A patch of protein surface rich in leucine, isoleucine and methionine, with charged and polar groups among them, poses a problem of both shape and solvation: a partner that covers it displaces water from greasy and polar atoms alike. The patch here belongs to a MerR family transcriptional regulator from Chitinophaga, and the partner is a 63-residue helical minibinder.

Target sequence: MQTELIAISQYCSVHNIDSSFISALADEGLIAVTVVEGGSYIESEQLSDLEIYTRWHAEMGINTEGIDIIKYLLDKIKMMQRDMEQLEHKLQLYSGL

Starting binder: QSRAERLAEEEGDGNPLLQELLAFVYEYFAASAGVESDEEFDAFVKEPNFRRFVEWLKDYLKQ

In silico complex, binder last:
């Protein structure tokens, strides 16, 4: 498995954001930081999520606590959608009987 | 029925969970932006930043 690392300092420079935002995301458990020989990195597979959080913060003024709550609520809604779909499937089976 | 609820019904396209989420999102973020009139509300919900946020929410729930 190949894992690419992206330097947090470069990410912050490119997006013109304070590294404290990245630290706050990590503290909330929204991203995982890899520390290698004194440098801080993220795995490239996290980049799409990090770019979404960055956009929410920059464009809507959502802080990291708000990002955490939104992600939690969205995950709960996704679980509810799956439960509703499963129930609807069961109801179709019973109606067919 | 509020203006946010009407727009959420239209955008929710028959999905009751999405309709409730959109109604909350419309009301919460419009209030946070200081929207006080129907005309300000209509302009707010069309702002590109807000539209990108809403479209992301909708796409996420479709996955």
């Amino acid at each position: 498995m190949q894992t690419e690392l992206i330097a947090i300092s470069q990410y912050c420079s490119v997006h013109n954001i304070d590294s404290s935002f990245i630290s706050a995301l990590a503290d909330e458990g929204l991203i995982a930081v890899t520390v290698v020989e004194g440098g801080s990195y993220i795995e490239s597979e996290q980049l799409s999520d990090l770019e979404i959080y960055t956009r929410w913060h920059a464009e809507m003024g959502i802080n990291t606590e708000g990002i955490d709550i939104i992600k939690y609520l969205l995950d709960k809604i996704k679980m509810m959608q799956r439960d509703m779909e499963q129930l609807e499937h069961k109801l179709q089976l019973y109606s067919g009987l | 029925q509020s203006r946010a609820e009407r727009l959420a019904e239209e955008e929710g396209d028959g999905n009751p969970l999405l309709q409730e989420l959109l109604a909350f999102v419309y009301e919460y973020f419009a209030a946070s932006a200081g929207v006080e009139s129907d005309e300000e509300f209509d302009a707010f919900v069309k702002e590109p930043n807000f539209r990108r946020f809403v479209e992301w929410l909708k796409d996420y729930l479709k996955q």

All structures and effects on binding are computed from a prediction of the interface, not measured. At the start, binder helix 2 sets Leu17, Leu21 and Phe29 against the target, while helix 4 contributes Phe53, Trp56, Tyr60 and their neighbors. Each variant changes the working design, the best binder so far, and is compared with it.

With Y28F+S32Q+F53L applied, binding is predicted to be greatly enhanced. Binder Tyr28 and Ser32 have no steady contacts, whereas Phe28 lies against target Glu65, Gly66 and Ile69, and Gln32 hydrogen-bonds to target Asn63. Binder Leu53 keeps phenylalanine's contacts with target Met60, Ile62 and Ile70 but gives up target Trp56. Broader engagement of helix 2 may explain the gain, though no change is isolated. All three are carried forward.

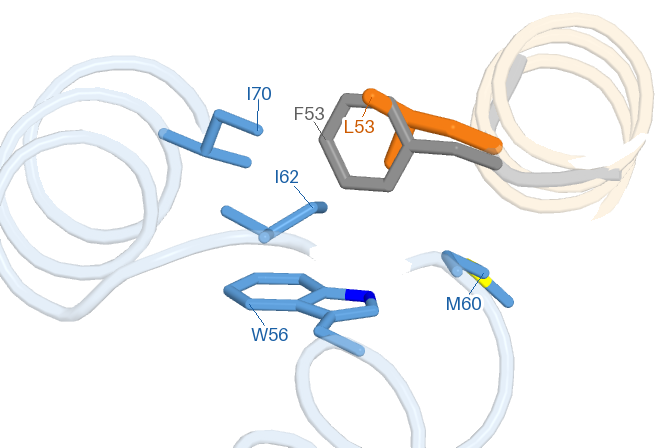
F53L beside target Trp56, Met60, Ile62 and Ile70, with the old binder laid onto the new pose, the old side chain gray, the new one orange and target residues blue. Here and below, any dashes link polar atoms that lie close in one sampled model; the discussion ignores those that don't recur across predictions.

In the event of L21V+L53M+Q63Y, affinity is expected to fall sharply. The changes shorten binder Leu21, which touches target Leu73 and Ile77, reshape the side chain facing target Met60, and enlarge the loosely engaged C-terminal residue. No reliable bound arrangement emerges, so the cause stays open.

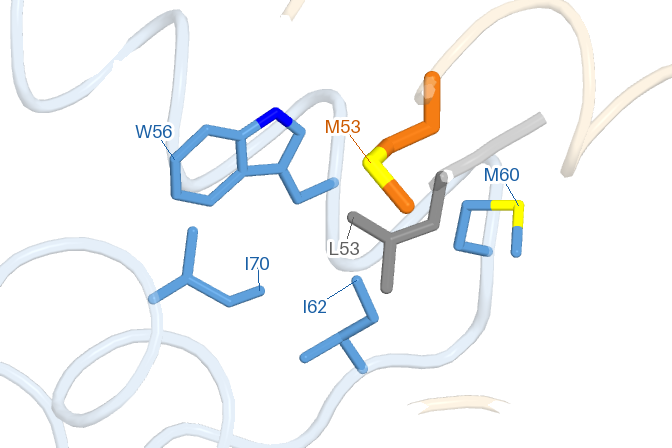
L53M with target Trp56, Met60, Ile62 and Ile70.

For the F29L+L53H+L57E variant, predicted affinity declines steeply. All three original side chains meet nonpolar surface: binder Phe29 and Leu53 share target Ile62 and Ile70, and binder Leu57 covers target Leu74. Burying histidine or glutamate there is plausibly costly, but the variant cannot be placed with confidence.

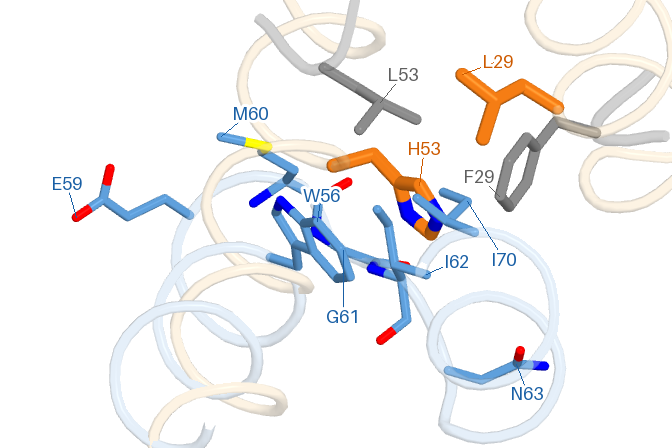
L53H and F29L, laid onto the earlier design's pose, near target Met60, Ile62 and Ile70.

Owing to F29D, the modelled complex weakens greatly and loses its defined geometry. The ring of binder Phe29 rests on target Ile62, Gly66 and Ile70. A carboxylate there would have to shed water with no countercharge in return, a likely reason for the loss.

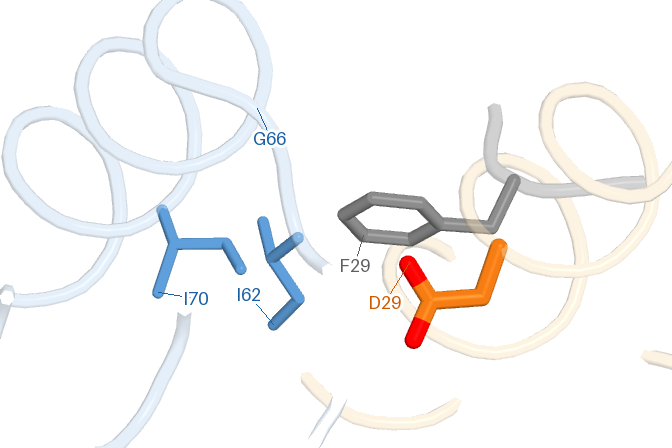
F29D with target Ile62, Gly66 and Ile70.

In the W56E variant, predicted recognition is far poorer than in the working design. Binder Trp56 spans target Ile52, Trp56, Met60 and Leu74. Glutamate instead forms a salt bridge to target Arg55 and a hydrogen bond to target Trp56, while packing shifts elsewhere and binder Phe28 leaves target Glu65 and Ile69. The polar bonds apparently cannot replace the indole's broad coverage.

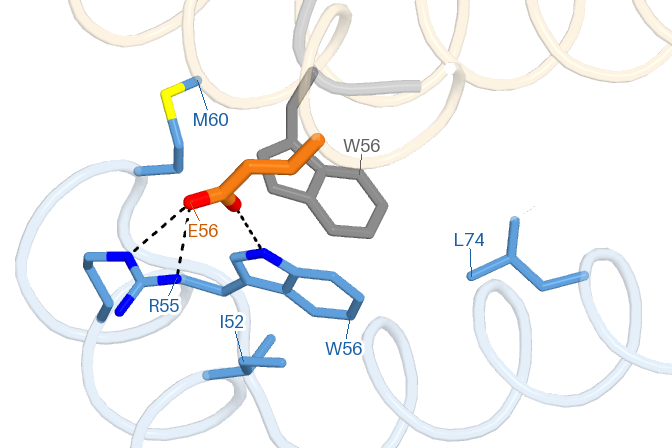
W56E with target Ile52, Arg55, Trp56, Met60 and Leu74.

For L61M, the predicted outcome is a gain of affinity. Near the end of helix 4, methionine touches target Ile77 as leucine does. Backbone hydrogen bonds to target Gln81 and Lys78 disappear, as does binder Leu17's contact with target Met80, so the contacts do not explain the gain. Met61 joins the working design.

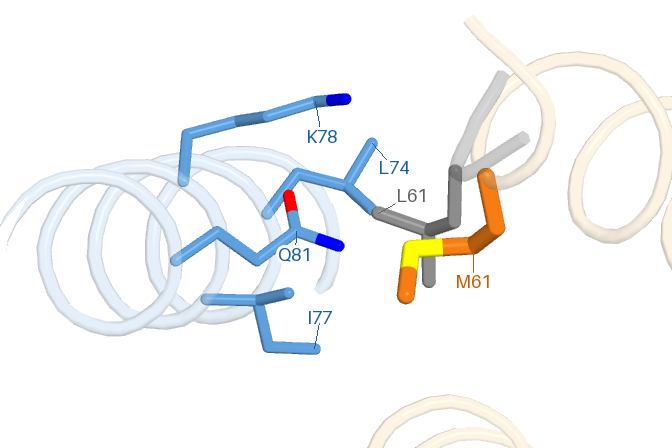
L61M with target Leu74, Ile77, Lys78 and Gln81.

With L17E+R52K+L53F applied, computed binding is much reduced. Binder Glu17 still meets target Ile77 and Gln81, Lys52 only grazes target Glu59 and Met60 as arginine does, and Phe53 regains target Trp56. Placing a charge against target Ile77 may be the penalty, but such similar contacts cannot settle it.

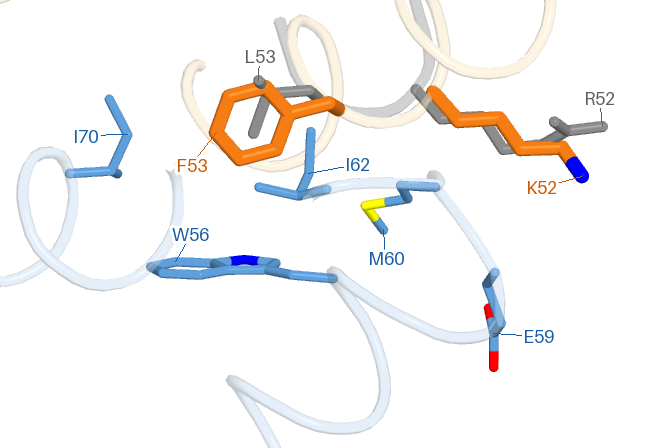
L53F and R52K with target Trp56, Glu59, Met60, Ile62 and Ile70.

In the event of Y60F, affinity is expected to decrease. Either ring on helix 4 lies along target Leu74 and Lys78. The hydroxyl may suit the polar surroundings of that lysine, although no lost contact accounts for the difference.

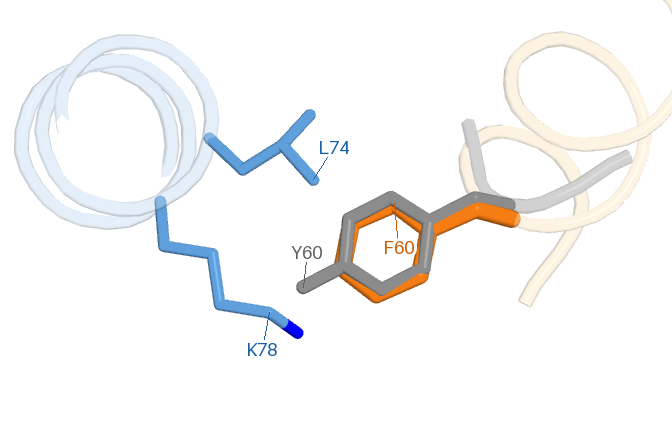
Y60F with target Leu74 and Lys78.

For the F24Q variant, predicted affinity improves. On helix 2, glutamine retains phenylalanine's contact with target Leu73 and releases target Ile69, while binder Leu17 picks up target Met80 and binder Arg52 settles on target Met60. Removing the ring may let the binder seat better as a whole. Gln24 is carried forward.

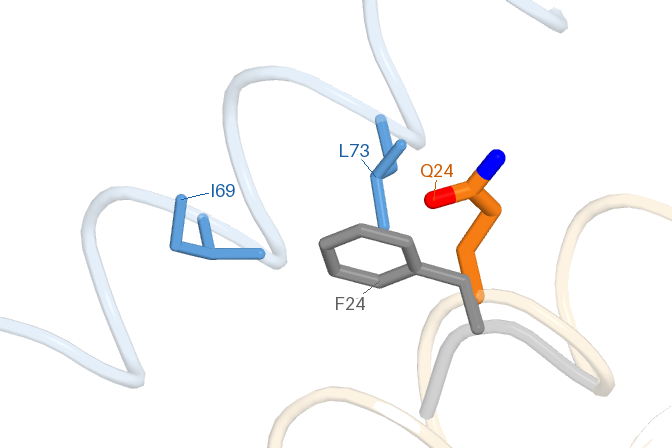
F24Q with target Ile69 and Leu73.

Owing to Q32I+N49K+M61L, the complex is predicted to weaken severely. Binder Ile32 cannot make glutamine's side-chain hydrogen bond to target Asn63, Lys49 brings charge to a position facing target Met60, and Leu61 reverses a favorable change beside target Ile77. Each could contribute, and there is no trustworthy structure to distinguish them.

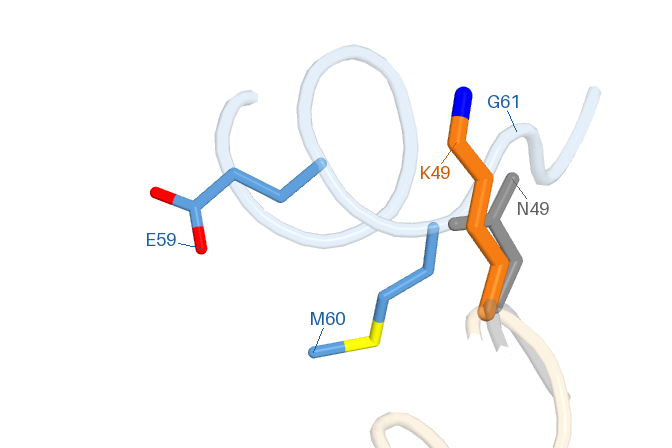
N49K, laid onto the earlier design's pose, near target Glu59, Met60 and Gly61.

In the L21R+V25R+F29Y variant, computed recognition is much poorer than in the working design. Binder Leu21 nestles against target Leu73, Leu74 and Ile77, and binder Val25 brushes target Leu73. Arginines here, with a hydroxyl added near target Ile62 and Ile70, probably mismatch this greasy stretch, though the variant's placement is uncertain.

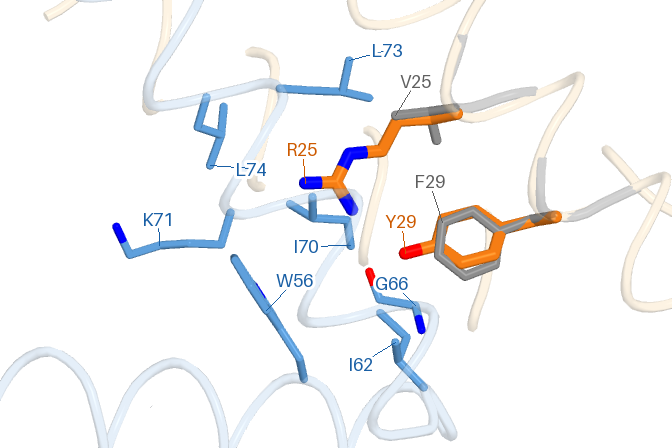
F29Y and V25R, laid onto the earlier design's pose, near target Ile62, Gly66, Ile70, Leu73 and Leu74.

For L17M+Q24Y+F29Q, the predicted outcome is a large loss of affinity. Binder Met17 and Tyr24 keep their predecessors' partners, but Gln29 only skims target Ile62, Gly66 and Ile70. New hydrogen bonds to target Glu65 and Glu59 do not make up the loss. Polarity at binder position 29 is a reasonable suspect, given F29D, but is not isolated here.

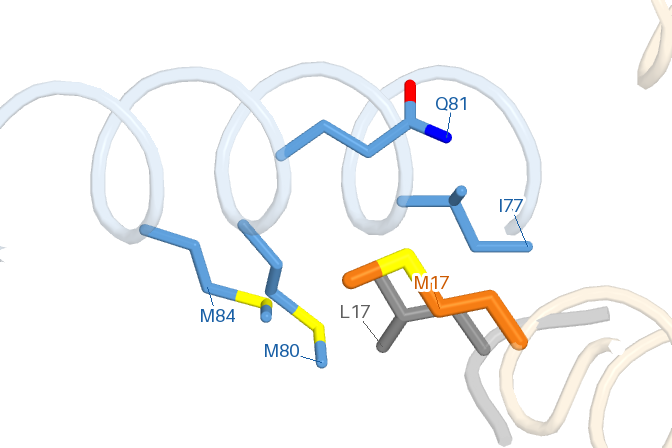
L17M with target Ile77, Met80, Gln81 and Met84.

With M61I applied, binding is predicted to be roughly maintained. Isoleucine keeps the contact with target Ile77 and restores a backbone hydrogen bond to target Gln81, without evident benefit. The working design retains Met61.

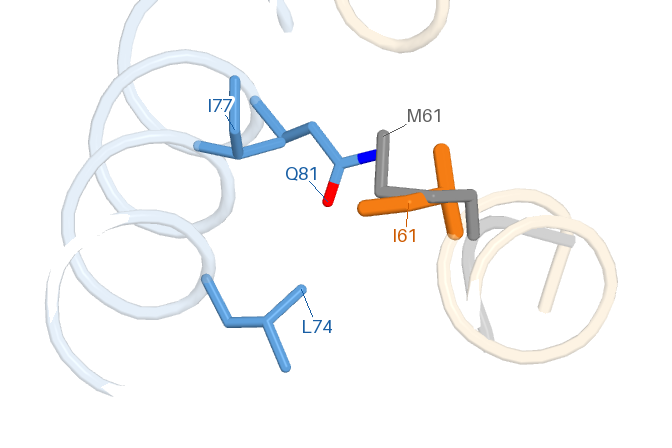
M61I with target Leu74, Ile77 and Gln81.

In the event of F28L+N49L+L53W, affinity is expected to drop heavily. The binder loses the ring that covers target Glu65, Gly66 and Ile69, and both its Asn49 and Leu53 are replaced beside target Met60. Tryptophan may overcrowd the space leucine fills, but no dependable model of the complex is available to show it.

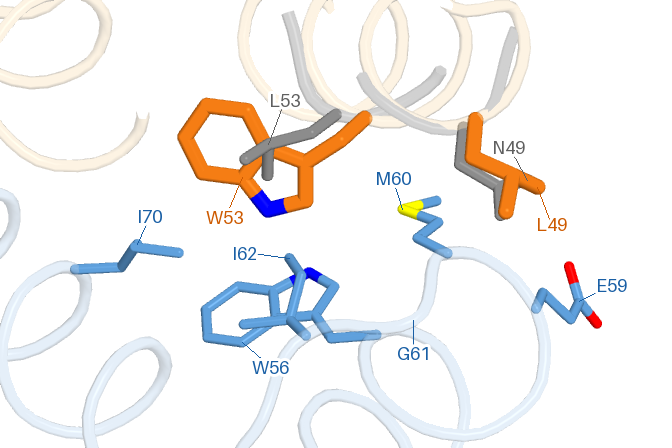
L53W and N49L near target Trp56, Glu59, Met60, Ile62 and Ile70.

For the L7F+Y26A+F29L variant, computed affinity improves. Binder positions 7, in helix 1, and 26, in helix 2, have no steady target contact before or after. Binder Leu29 reaches target Ile62 and Ile70 more lightly than phenylalanine, and Phe28 loses target Gly66. Meanwhile binder Val25 gains target Ile70, binder Trp56 gains target Arg55, and binder Arg52 hydrogen-bonds to the backbone of target Glu59. The helices may be resettling around smaller side chains. The changes are kept as a set.

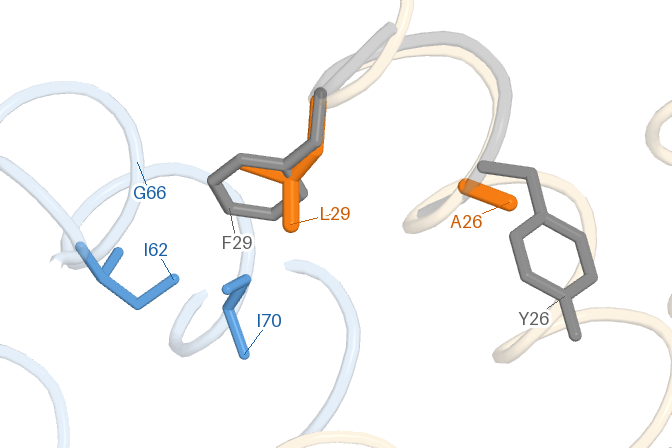
F29L and Y26A with target Ile62, Gly66 and Ile70.

Under Q24R+Q32E+R52K, the modelled complex stays about as strong as before. Binder Arg24 and Lys52 preserve the existing contacts, while Glu32 loses the hydrogen bond to target Asn63 and approaches the like charge of target Glu65. The contacts do not explain why this has no net cost. The variant is not adopted.

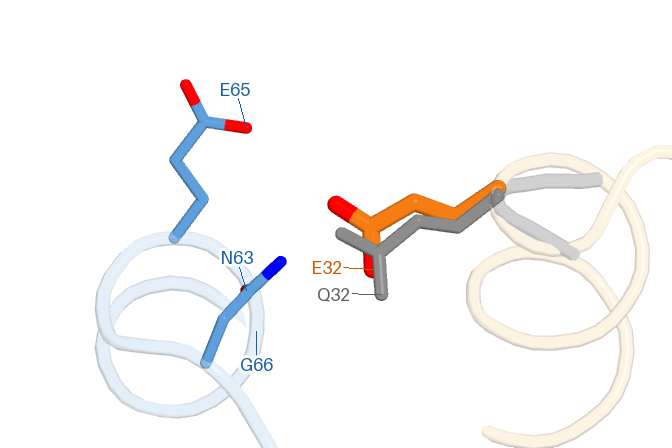
Q32E with target Asn63, Glu65 and Gly66.

The best design overall carries L7F+F24Q+Y26A+Y28F+F29L+S32Q+F53L+L61M and is predicted to bind far better than the start, through a confidently modelled interface.

Final binder: QSRAERFAEEEGDGNPLLQELLAQVAEFLAAQAGVESDEEFDAFVKEPNFRRLVEWLKDYMKQ

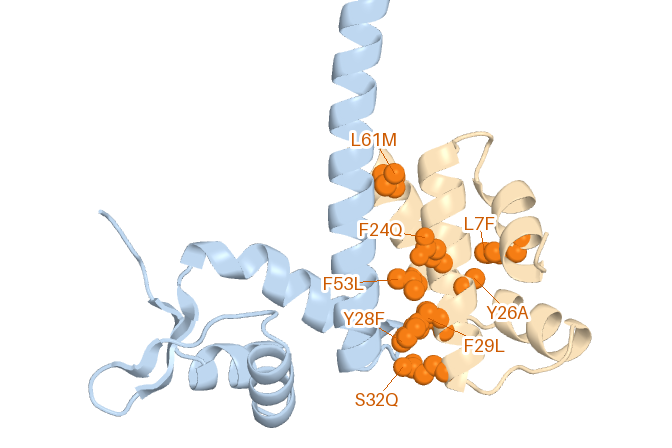
The whole final complex, with the target pale blue, the binder pale orange and side chains that differ from the start as orange spheres.

The predictions favor a largely nonpolar face spread across two binder helices. On helix 4, they favor Trp56 spanning target Ile52, Trp56, Met60 and Leu74, leucine at position 53 against target Met60, tyrosine over phenylalanine at 60, and methionine or isoleucine at 61 beside target Ile77. On helix 2, Leu17, Leu21, Val25 and Phe28 follow the target from Glu65 to Met84, and binder position 29 takes phenylalanine or, with accompanying changes, leucine. Polar side chains have their places: glutamine outranks phenylalanine at binder position 24, and binder Gln32 and Arg52 supply hydrogen bonds, though both appear replaceable.

The clearest things to avoid are acidic side chains at binder positions 29 and 56, even where a salt bridge can form. Charge at positions 17, 21, 25, 49 or 57 and rings at 53 also look unfavorable, but that evidence comes only from combined changes.